Mutational analysis of a minibinder against a PqqD family protein

The site on this PqqD family protein from Rothia kristinae posed a mixed chemical problem. Its strands presented nonpolar side chains beside exposed backbone, while the adjoining loops carried proline, serine and arginine. A binder covering such a surface must displace water from the nonpolar groups without leaving polar ones unpaired. All structures and binding outcomes reported here came from computation, and none was measured experimentally.

Target sequence: MSTEHASEEVPLPPFRVSPRTAWVDSRAQAQLCYVARPPEVGPQTLTGPGRALWLSWADGEPFDAGVRRLAREYGAPVQTVAADAEALARQLLDLGLLEPLGEPEMPGRD

Starting minibinder, 86 residues: MKIYYIYIKFWFESEEVKKKFMKVLDKLKENYVILEEEELEDSIKIKLKVTEEELLKIKNKINDVLEKLFPTGKIYSAMKVRELKN

Here is the predicted structure of the unmutated complex.
Amino acid sequence: MSTEHASEEVPLPPFRVSPRTAWVDSRAQAQLCYVARPPEVGPQTLTGPGRALWLSWADGEPFDAGVRRLAREYGAPVQTVAADAEALARQLLDLGLLEPLGEPEMPGRD
Amino acid sequence: MKIYYIYIKFWFESEEVKKKFMKVLDKLKENYVILEEEELEDSIKIKLKVTEEELLKIKNKINDVLEKLFPTGKIYSAMKVRELKN
Repeated sequence: MSTEHASEEVPLPPFRVSPRTAWVDSRAQAQLCYVARPPEVGPQTLTGPGRALWLSWADGEPFDAGVRRLAREYGAPVQTVAADAEALARQLLDLGLLEPLGEPEMPGRD
Repeated sequence: MKIYYIYIKFWFESEEVKKKFMKVLDKLKENYVILEEEELEDSIKIKLKVTEEELLKIKNKINDVLEKLFPTGKIYSAMKVRELKN
């Protein structure tokens, strides 16, 4: 069981919703968002704050701005929302539903 | 009235599912001023001249179909909507 410690100390890279990610927001009925990366990652559901975070990122809202806005909307501490947002972003990056914006500081060759 | 761009990328289970969805979309478009439409292999781009209220109705109608089909895997999609200034 070595997976729990992966990436926990790596800084969160800049990221975007992958152009390979399908998603749809169910506004009227279940208040959830389906996301998938066909064919390898079937539908996942995001609800509540997870849905709100996904929509923020899909609209291109900067990470910190979205966290502050959602903290205000939910009446929650900014640091709590930031930690939850970081944890969700890492999970979605691991699944390939979000992707890094590129190689930010690495030359790309050895 | 404003000008909007709706871009939808699709992953269809079959050509039959694609045909059925496109018929729904074509019928929806009959009620609106369509300035441009471009159909690519896995996507469609539609330029519309509509009010914000009409845009929301179009988005919601498209989204209602897509959200019912998403958990079944028959259609996956990603929709982006942007206002154009020109």

The starting binder met the target through helix 2, strand 4 and W11 of strand 1. Each step applied mutations to the current lead, meaning the best design so far, and was compared with it. Target residues are labelled as such, and all others belong to the binder.

Step 1. N60W/L66W placed tryptophans on helix 2, where N60 had rested against target R27 and L66 had grazed target V24. The variant scored far below the starting design. No reliable binding mode emerged, possibly because one or both bulky rings could not fit between helix and target.

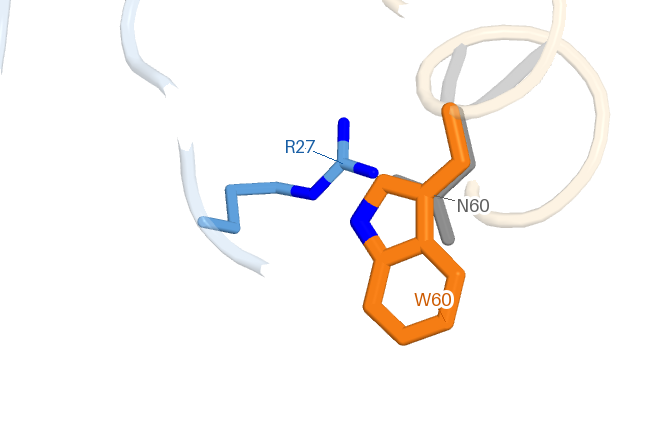
N60W is overlaid on the earlier design's pose near target R27, with the old side chain in gray, the new one in orange and the target in blue. Only one of the repeated predictions is pictured each time, with dashes for its possible hydrogen bonds; the text follows the consensus of the predictions, so the two can differ.

Step 2. L66M/M79Y altered L66 of helix 2 and M79 of strand 4, which had lightly touched target V24 and W23, respectively. The pair was predicted to impair binding severely. The binder could not be placed with confidence, a result that the slight original contacts did not explain.

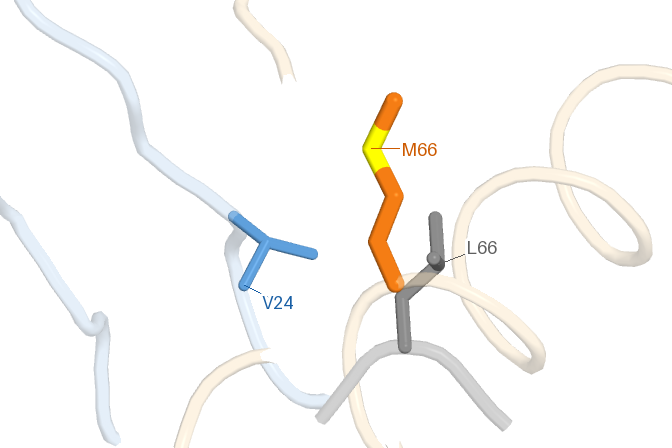
L66M is shown beside target V24.

Step 3. P71L/T72S changed adjacent residues of helix 2: P71 had lain against target Y34, and T72 had made no lasting contact. This design came out far ahead in the prediction and became the current lead. L71 still met target Y34 and S72 remained free of the target, while W11 gained contact with target T21 and D64 packed against target R27. Replacing proline may have relaxed the helix or offered the tyrosine a more adaptable nonpolar partner, although neither mutation was tested alone.

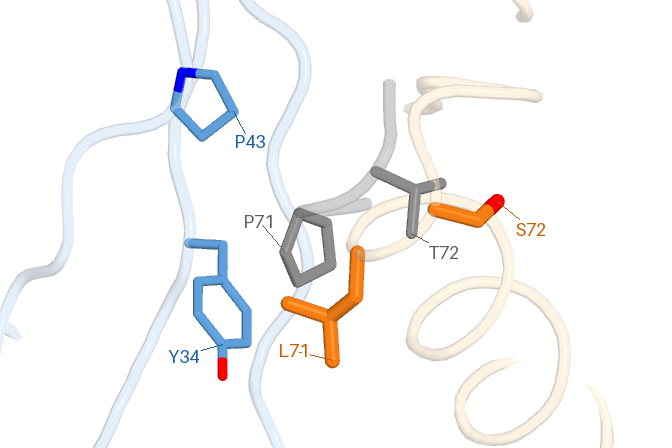
P71L/T72S is shown with target Y34 and P43.

Step 4. In W11F/L56E/F70W, strand 1 residue W11 had covered target R20, T21, A22 and P38. On helix 2, L56 had lacked a steady partner, whereas F70 had nestled among target A22, W23, V24, Y34, V35, A36 and P43. The variant scored below the current lead. F11 lost target P38, W70 lost target V35 and P43, and both D64 packing and an E67 hydrogen bond at target R27 disappeared, although R82 reached target A58 and D59. The larger ring at position 70 may have fitted the nonpolar patch less well.

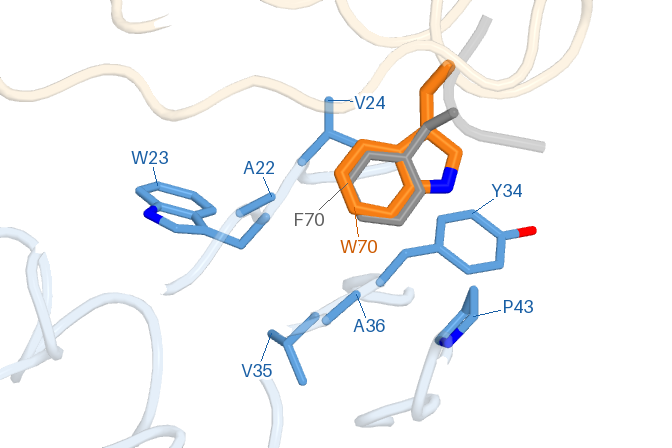
F70W is shown among target A22 to V24, Y34 to A36, and P43.

Step 5. N31F/D42V/K61G affected helix 1, strand 3 and helix 2, at positions with no persistent target contact. The combination was predicted to improve binding and was carried forward in the current lead. The new residues also stayed off the target, but E67 gained a hydrogen bond to the backbone of target A28. An indirect adjustment of the fold was plausible, though the contacts did not identify which mutation mattered.

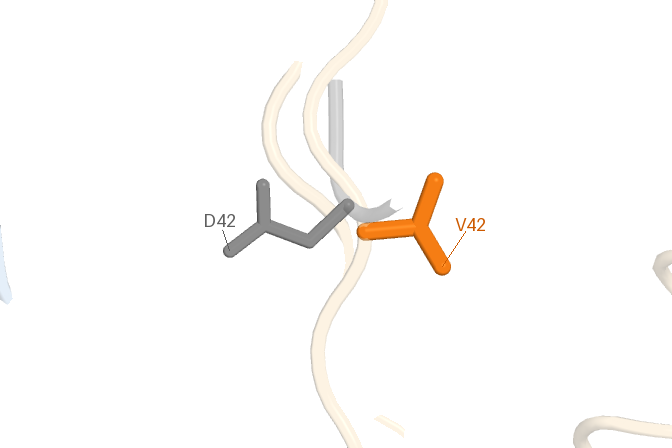
D42V is shown, with no target residue near enough to be drawn.

Step 6. K9R/L71F replaced K9 of strand 1, which had brushed target P19, and L71 of helix 2, which had contacted target Y34. The design came out behind in the prediction. F71 still met target Y34 and E41 formed a salt bridge with target R20, but R9 lay close to that same arginine and F70 lost target V35. Repulsion between like charges, or displacement of F70 by its larger neighbour, may have outweighed the new salt bridge.

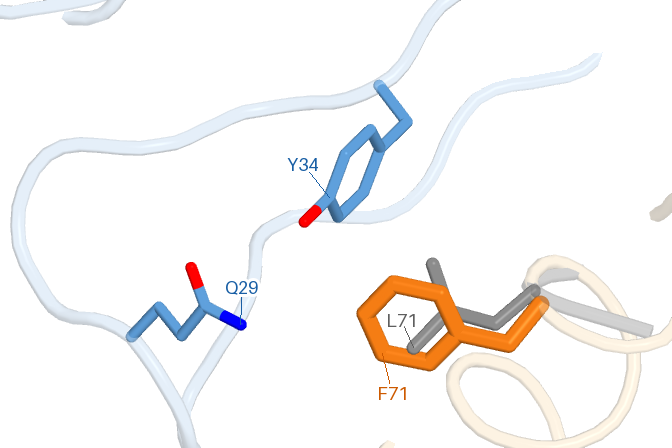
L71F is shown near target Q29 and Y34.

Step 7. L66A/E67I/A78L involved helix 2 and strand 4. E67 had hydrogen-bonded to target S26 and the backbone of target R27 and A28, while L66 had skimmed target V24 and A78 had skirted target T21 to W23. The variant scored far below the current lead and yielded no dependable complex. Isoleucine cannot accept the hydrogen bonds made by the glutamate carboxylate, a likely cost, though the other mutations may have contributed.

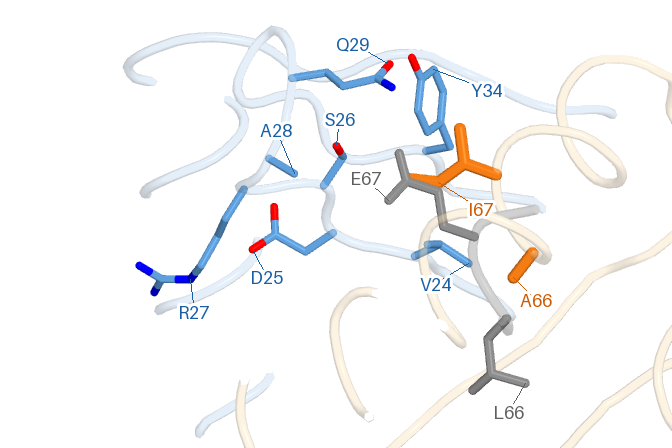
L66A/E67I is shown with target V24 to Q29 and Y34.

Step 8. W11R/N60Q/E67Q exchanged the strand 1 ring lying over target R20 to A22 and P38, along with the helix 2 residues touching target R27 (N60) and bonding to the target S26 to A28 loop (E67). A large impairment of binding was predicted, and the binder's position became uncertain. R11 could have repelled target R20, and neutral glutamine would be expected to attract backbone NH groups less strongly than glutamate.

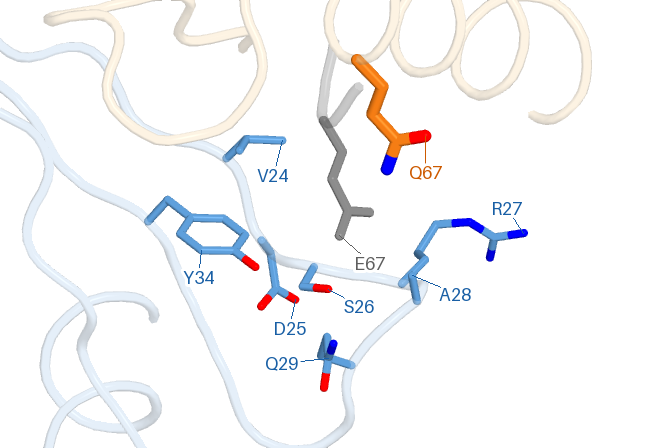
E67Q is overlaid on the earlier design's pose beside target V24 to Q29 and Y34.

Step 9. E67D/F70Y/A78P shortened the loop-binding glutamate of helix 2, added a hydroxyl to the ring in the target's nonpolar patch, and replaced the strand 4 alanine bordering target T21 to W23. It came out far behind in the prediction, with no credible docking arrangement. Each mutation had a possible liability: insufficient reach for aspartate, a buried polar group for tyrosine, and strand distortion for proline.

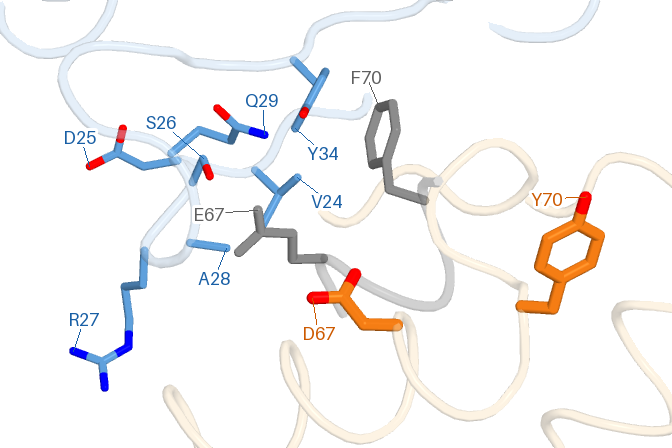
E67D/F70Y is overlaid on the earlier design's pose with target V24 to Q29 and Y34.

Step 10. N63Q/E67S modified helix 2, where N63 had hydrogen-bonded to the backbone of target D25 and touched target R27, and E67 had engaged target S26 to A28. The pair was predicted to impair binding. Those hydrogen bonds vanished, leaving Q63 in glancing contact with target V24, D25 and R27, and S67 with target V24 to S26. Polarity alone appeared insufficient, presumably because hydrogen bonding also depends on side-chain length.

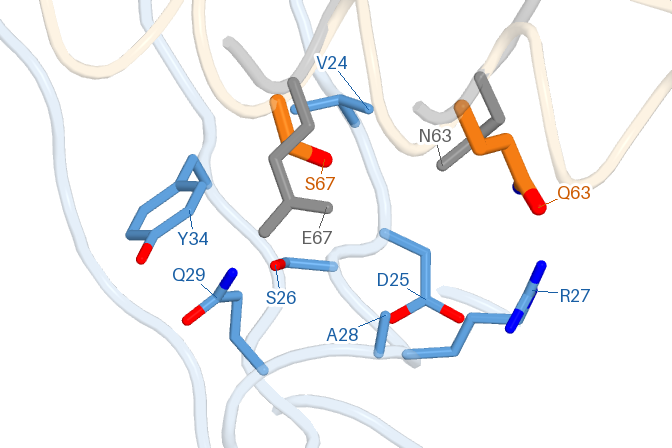
N63Q/E67S is shown alongside target V24 to Q29 and Y34.

Step 11. W11F/E67W reduced the strand 1 ring covering target R20 to A22 and P38, and replaced the helix 2 carboxylate bonded to target S26 to A28. The design scored far below the current lead. F11 kept the same partners, but W67 lay against target V24 to S26 and Y34 without the former hydrogen bonds. The binder shifted, F70 lost target A22 and W23, and D64 no longer packed against target R27. The bulk at position 67 probably displaced the helix.

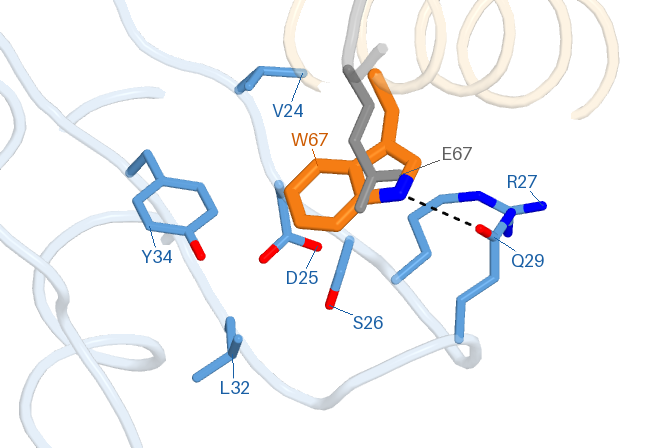
E67W is shown with target V24 to R27, Q29, L32 and Y34.

Step 12. D64V/E67W/M79V substituted the helix 2 acids that had formed a salt bridge with target R27 (D64) and hydrogen bonds to the surrounding loop (E67), plus the strand 4 methionine grazing target W23. The set was predicted to impair binding greatly, and no trustworthy interface was obtained. Removing both carboxylates likely deprived the arginine-bearing loop of complementary partners.

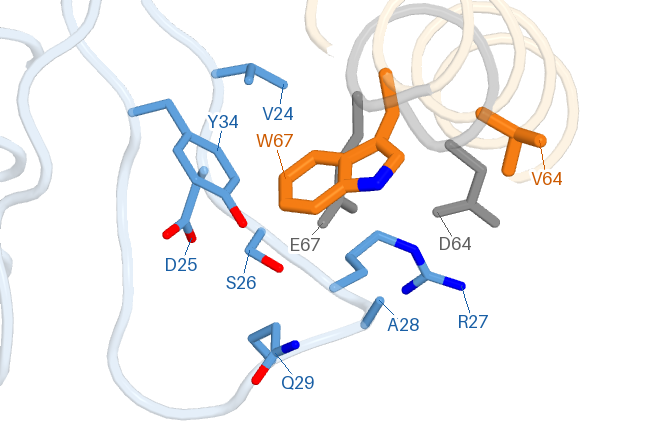
D64V/E67W is overlaid on the earlier design's pose near target V24 to Q29 and Y34.

Step 13. N63L/Y76V replaced the helix 2 amide bonded to the backbone of target D25 and the strand 4 ring resting on target A22, P38 and P43. The variant came out far behind in the prediction and lacked a well-defined bound position. Leucine could not supply that hydrogen bond, and valine was probably too short to span the target prolines.

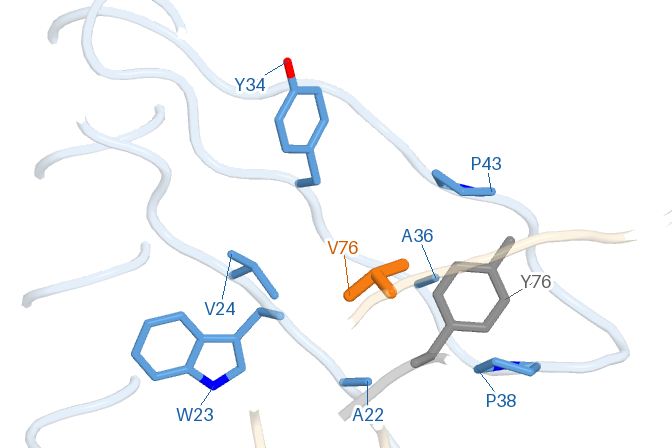
Y76V is shown among target A22 to V24, Y34, A36, P38 and P43.

Step 14. Y76F/A78L was confined to strand 4, where Y76 had contacted target A22, P38 and P43, and A78 had just reached target T21 to W23. It scored far below the current lead, without a reliable model of the complex. Leucine may have crowded the neighbouring backbone pairing of S77 with target W23, consistent with step 7, but a role for the tyrosine hydroxyl could not be excluded.

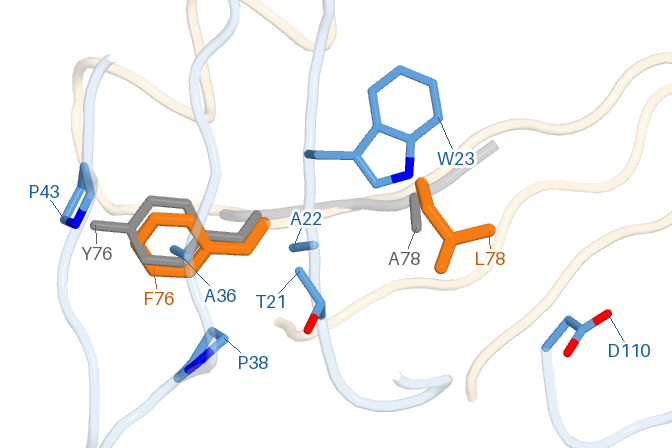
Y76F/A78L is shown with target T21 to W23, A36, P38, P43 and D110.

Step 15. N60Y/G61A enlarged two helix 2 residues, of which only N60 had steadily touched the target, at its R27. The mutations were predicted to impair binding sharply. Neither new residue held a target contact, and E67 lost its bonds to the backbone of target R27 and A28. New packing of E67 against target Y34 and Y76 against target A36 apparently did not compensate for the looser hold on the loop.

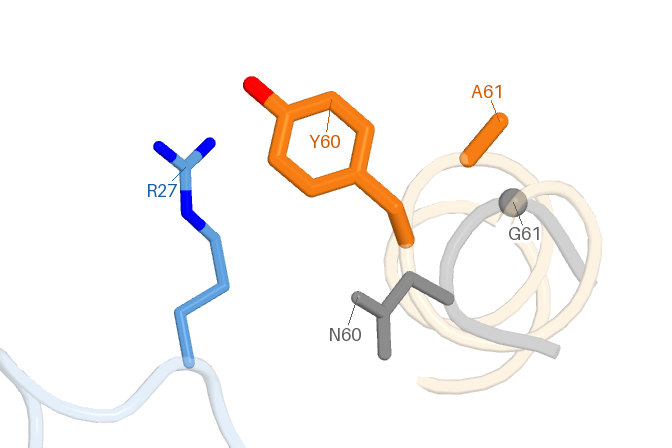
N60Y/G61A is shown near target R27.

Step 16. N63D/L66Y/S77E changed the helix 2 residues that had bonded to the backbone of target D25 (N63) and brushed target V24 (L66), together with S77 of strand 4, whose backbone had paired with that of target W23. The design came out far behind in the prediction, and its placement was unresolved. Aspartate lacks the hydrogen-bond donor of asparagine, and the two larger side chains may have crowded the interface.

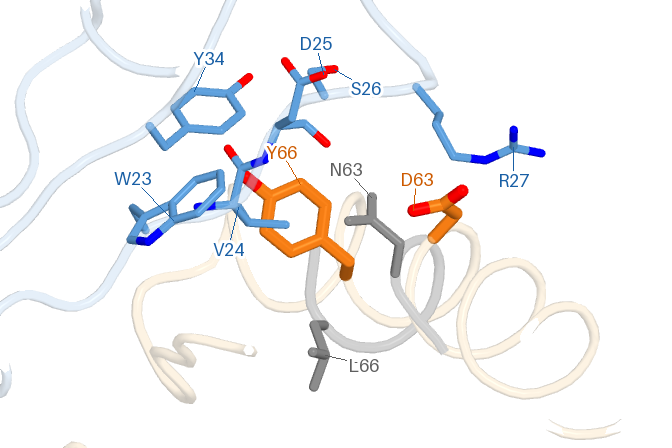
N63D/L66Y is overlaid on the earlier design's pose with target W23 to R27 and Y34.

Step 17. W11Q/N63H/M79W altered the strand 1 ring over target R20 to A22 and P38, the helix 2 amide bonded to target D25, and the strand 4 methionine at the fringe of target W23. The variant scored far below the current lead, and no convincing binding mode was found. Lost aromatic packing, altered hydrogen-bond geometry and added bulk were all possible causes.

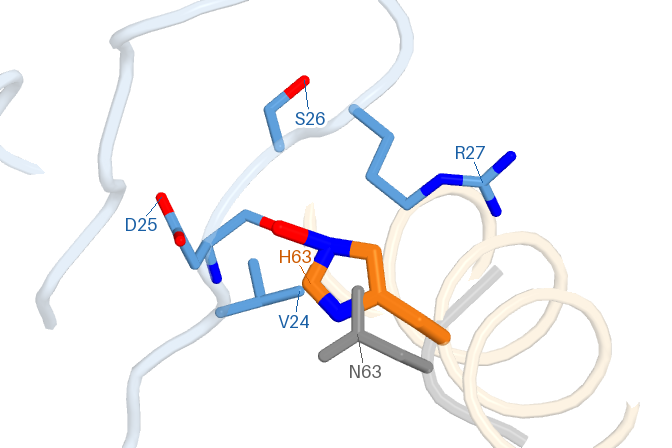
N63H is shown beside target V24 to R27.

Step 18. W11F/K49E replaced W11 of strand 1, which had covered target R20 to A22 and P38, and K49 of strand 3, which had no regular target partner. The variant scored about level with the current lead and was not adopted. F11 preserved the tryptophan's contacts, and K9 gained a hydrogen bond to the backbone of target P19. A smaller aromatic ring thus seemed adequate, suggesting that the accompanying mutations drove the losses in steps 4 and 11.

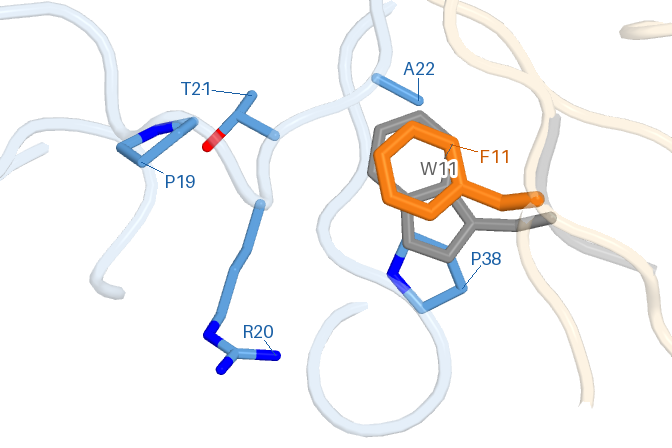
W11F is shown with target P19 to A22 and P38.

The best design overall arose in step 5 and combined P71L/T72S with N31F/D42V/K61G. It scored far above the starting design, and its interface was predicted with confidence.

Final sequence: MKIYYIYIKFWFESEEVKKKFMKVLDKLKEFYVILEEEELEVSIKIKLKVTEEELLKIKNGINDVLEKLFLSGKIYSAMKVRELKN

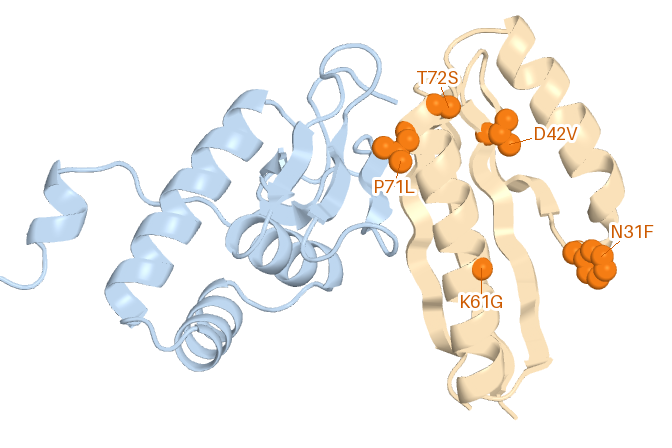
The final complex is shown with the target in pale blue, the binder in pale orange and the side chains that differ from the start as orange spheres.

The predictions favored a binder that joined aromatic packing to precisely placed polar groups. F70 occupied the nonpolar patch around target A22 to V24 and Y34 to A36, Y76 covered target P38 and P43, and either tryptophan or phenylalanine served at position 11. Leucine at position 71, introduced with S72, met target Y34, and the S77 backbone paired with target W23. Along target D25 to A28, the preferred partners were short amides at positions 60 and 63, aspartate at 64 for the salt bridge with target R27, and glutamate at 67 for hydrogen bonds to the loop.

The predictions disfavored every variant that replaced N63 or E67, enlarged N60, F70 or A78, or altered Y76 or the lightly contacting L66 and M79. Designs with arginine at position 9 or 11, near target R20, also fell behind. Because mutations were always combined, these preferences remained inferences. Both predicted gains left the central contact residues intact and changed positions at the rim of the interface or outside it.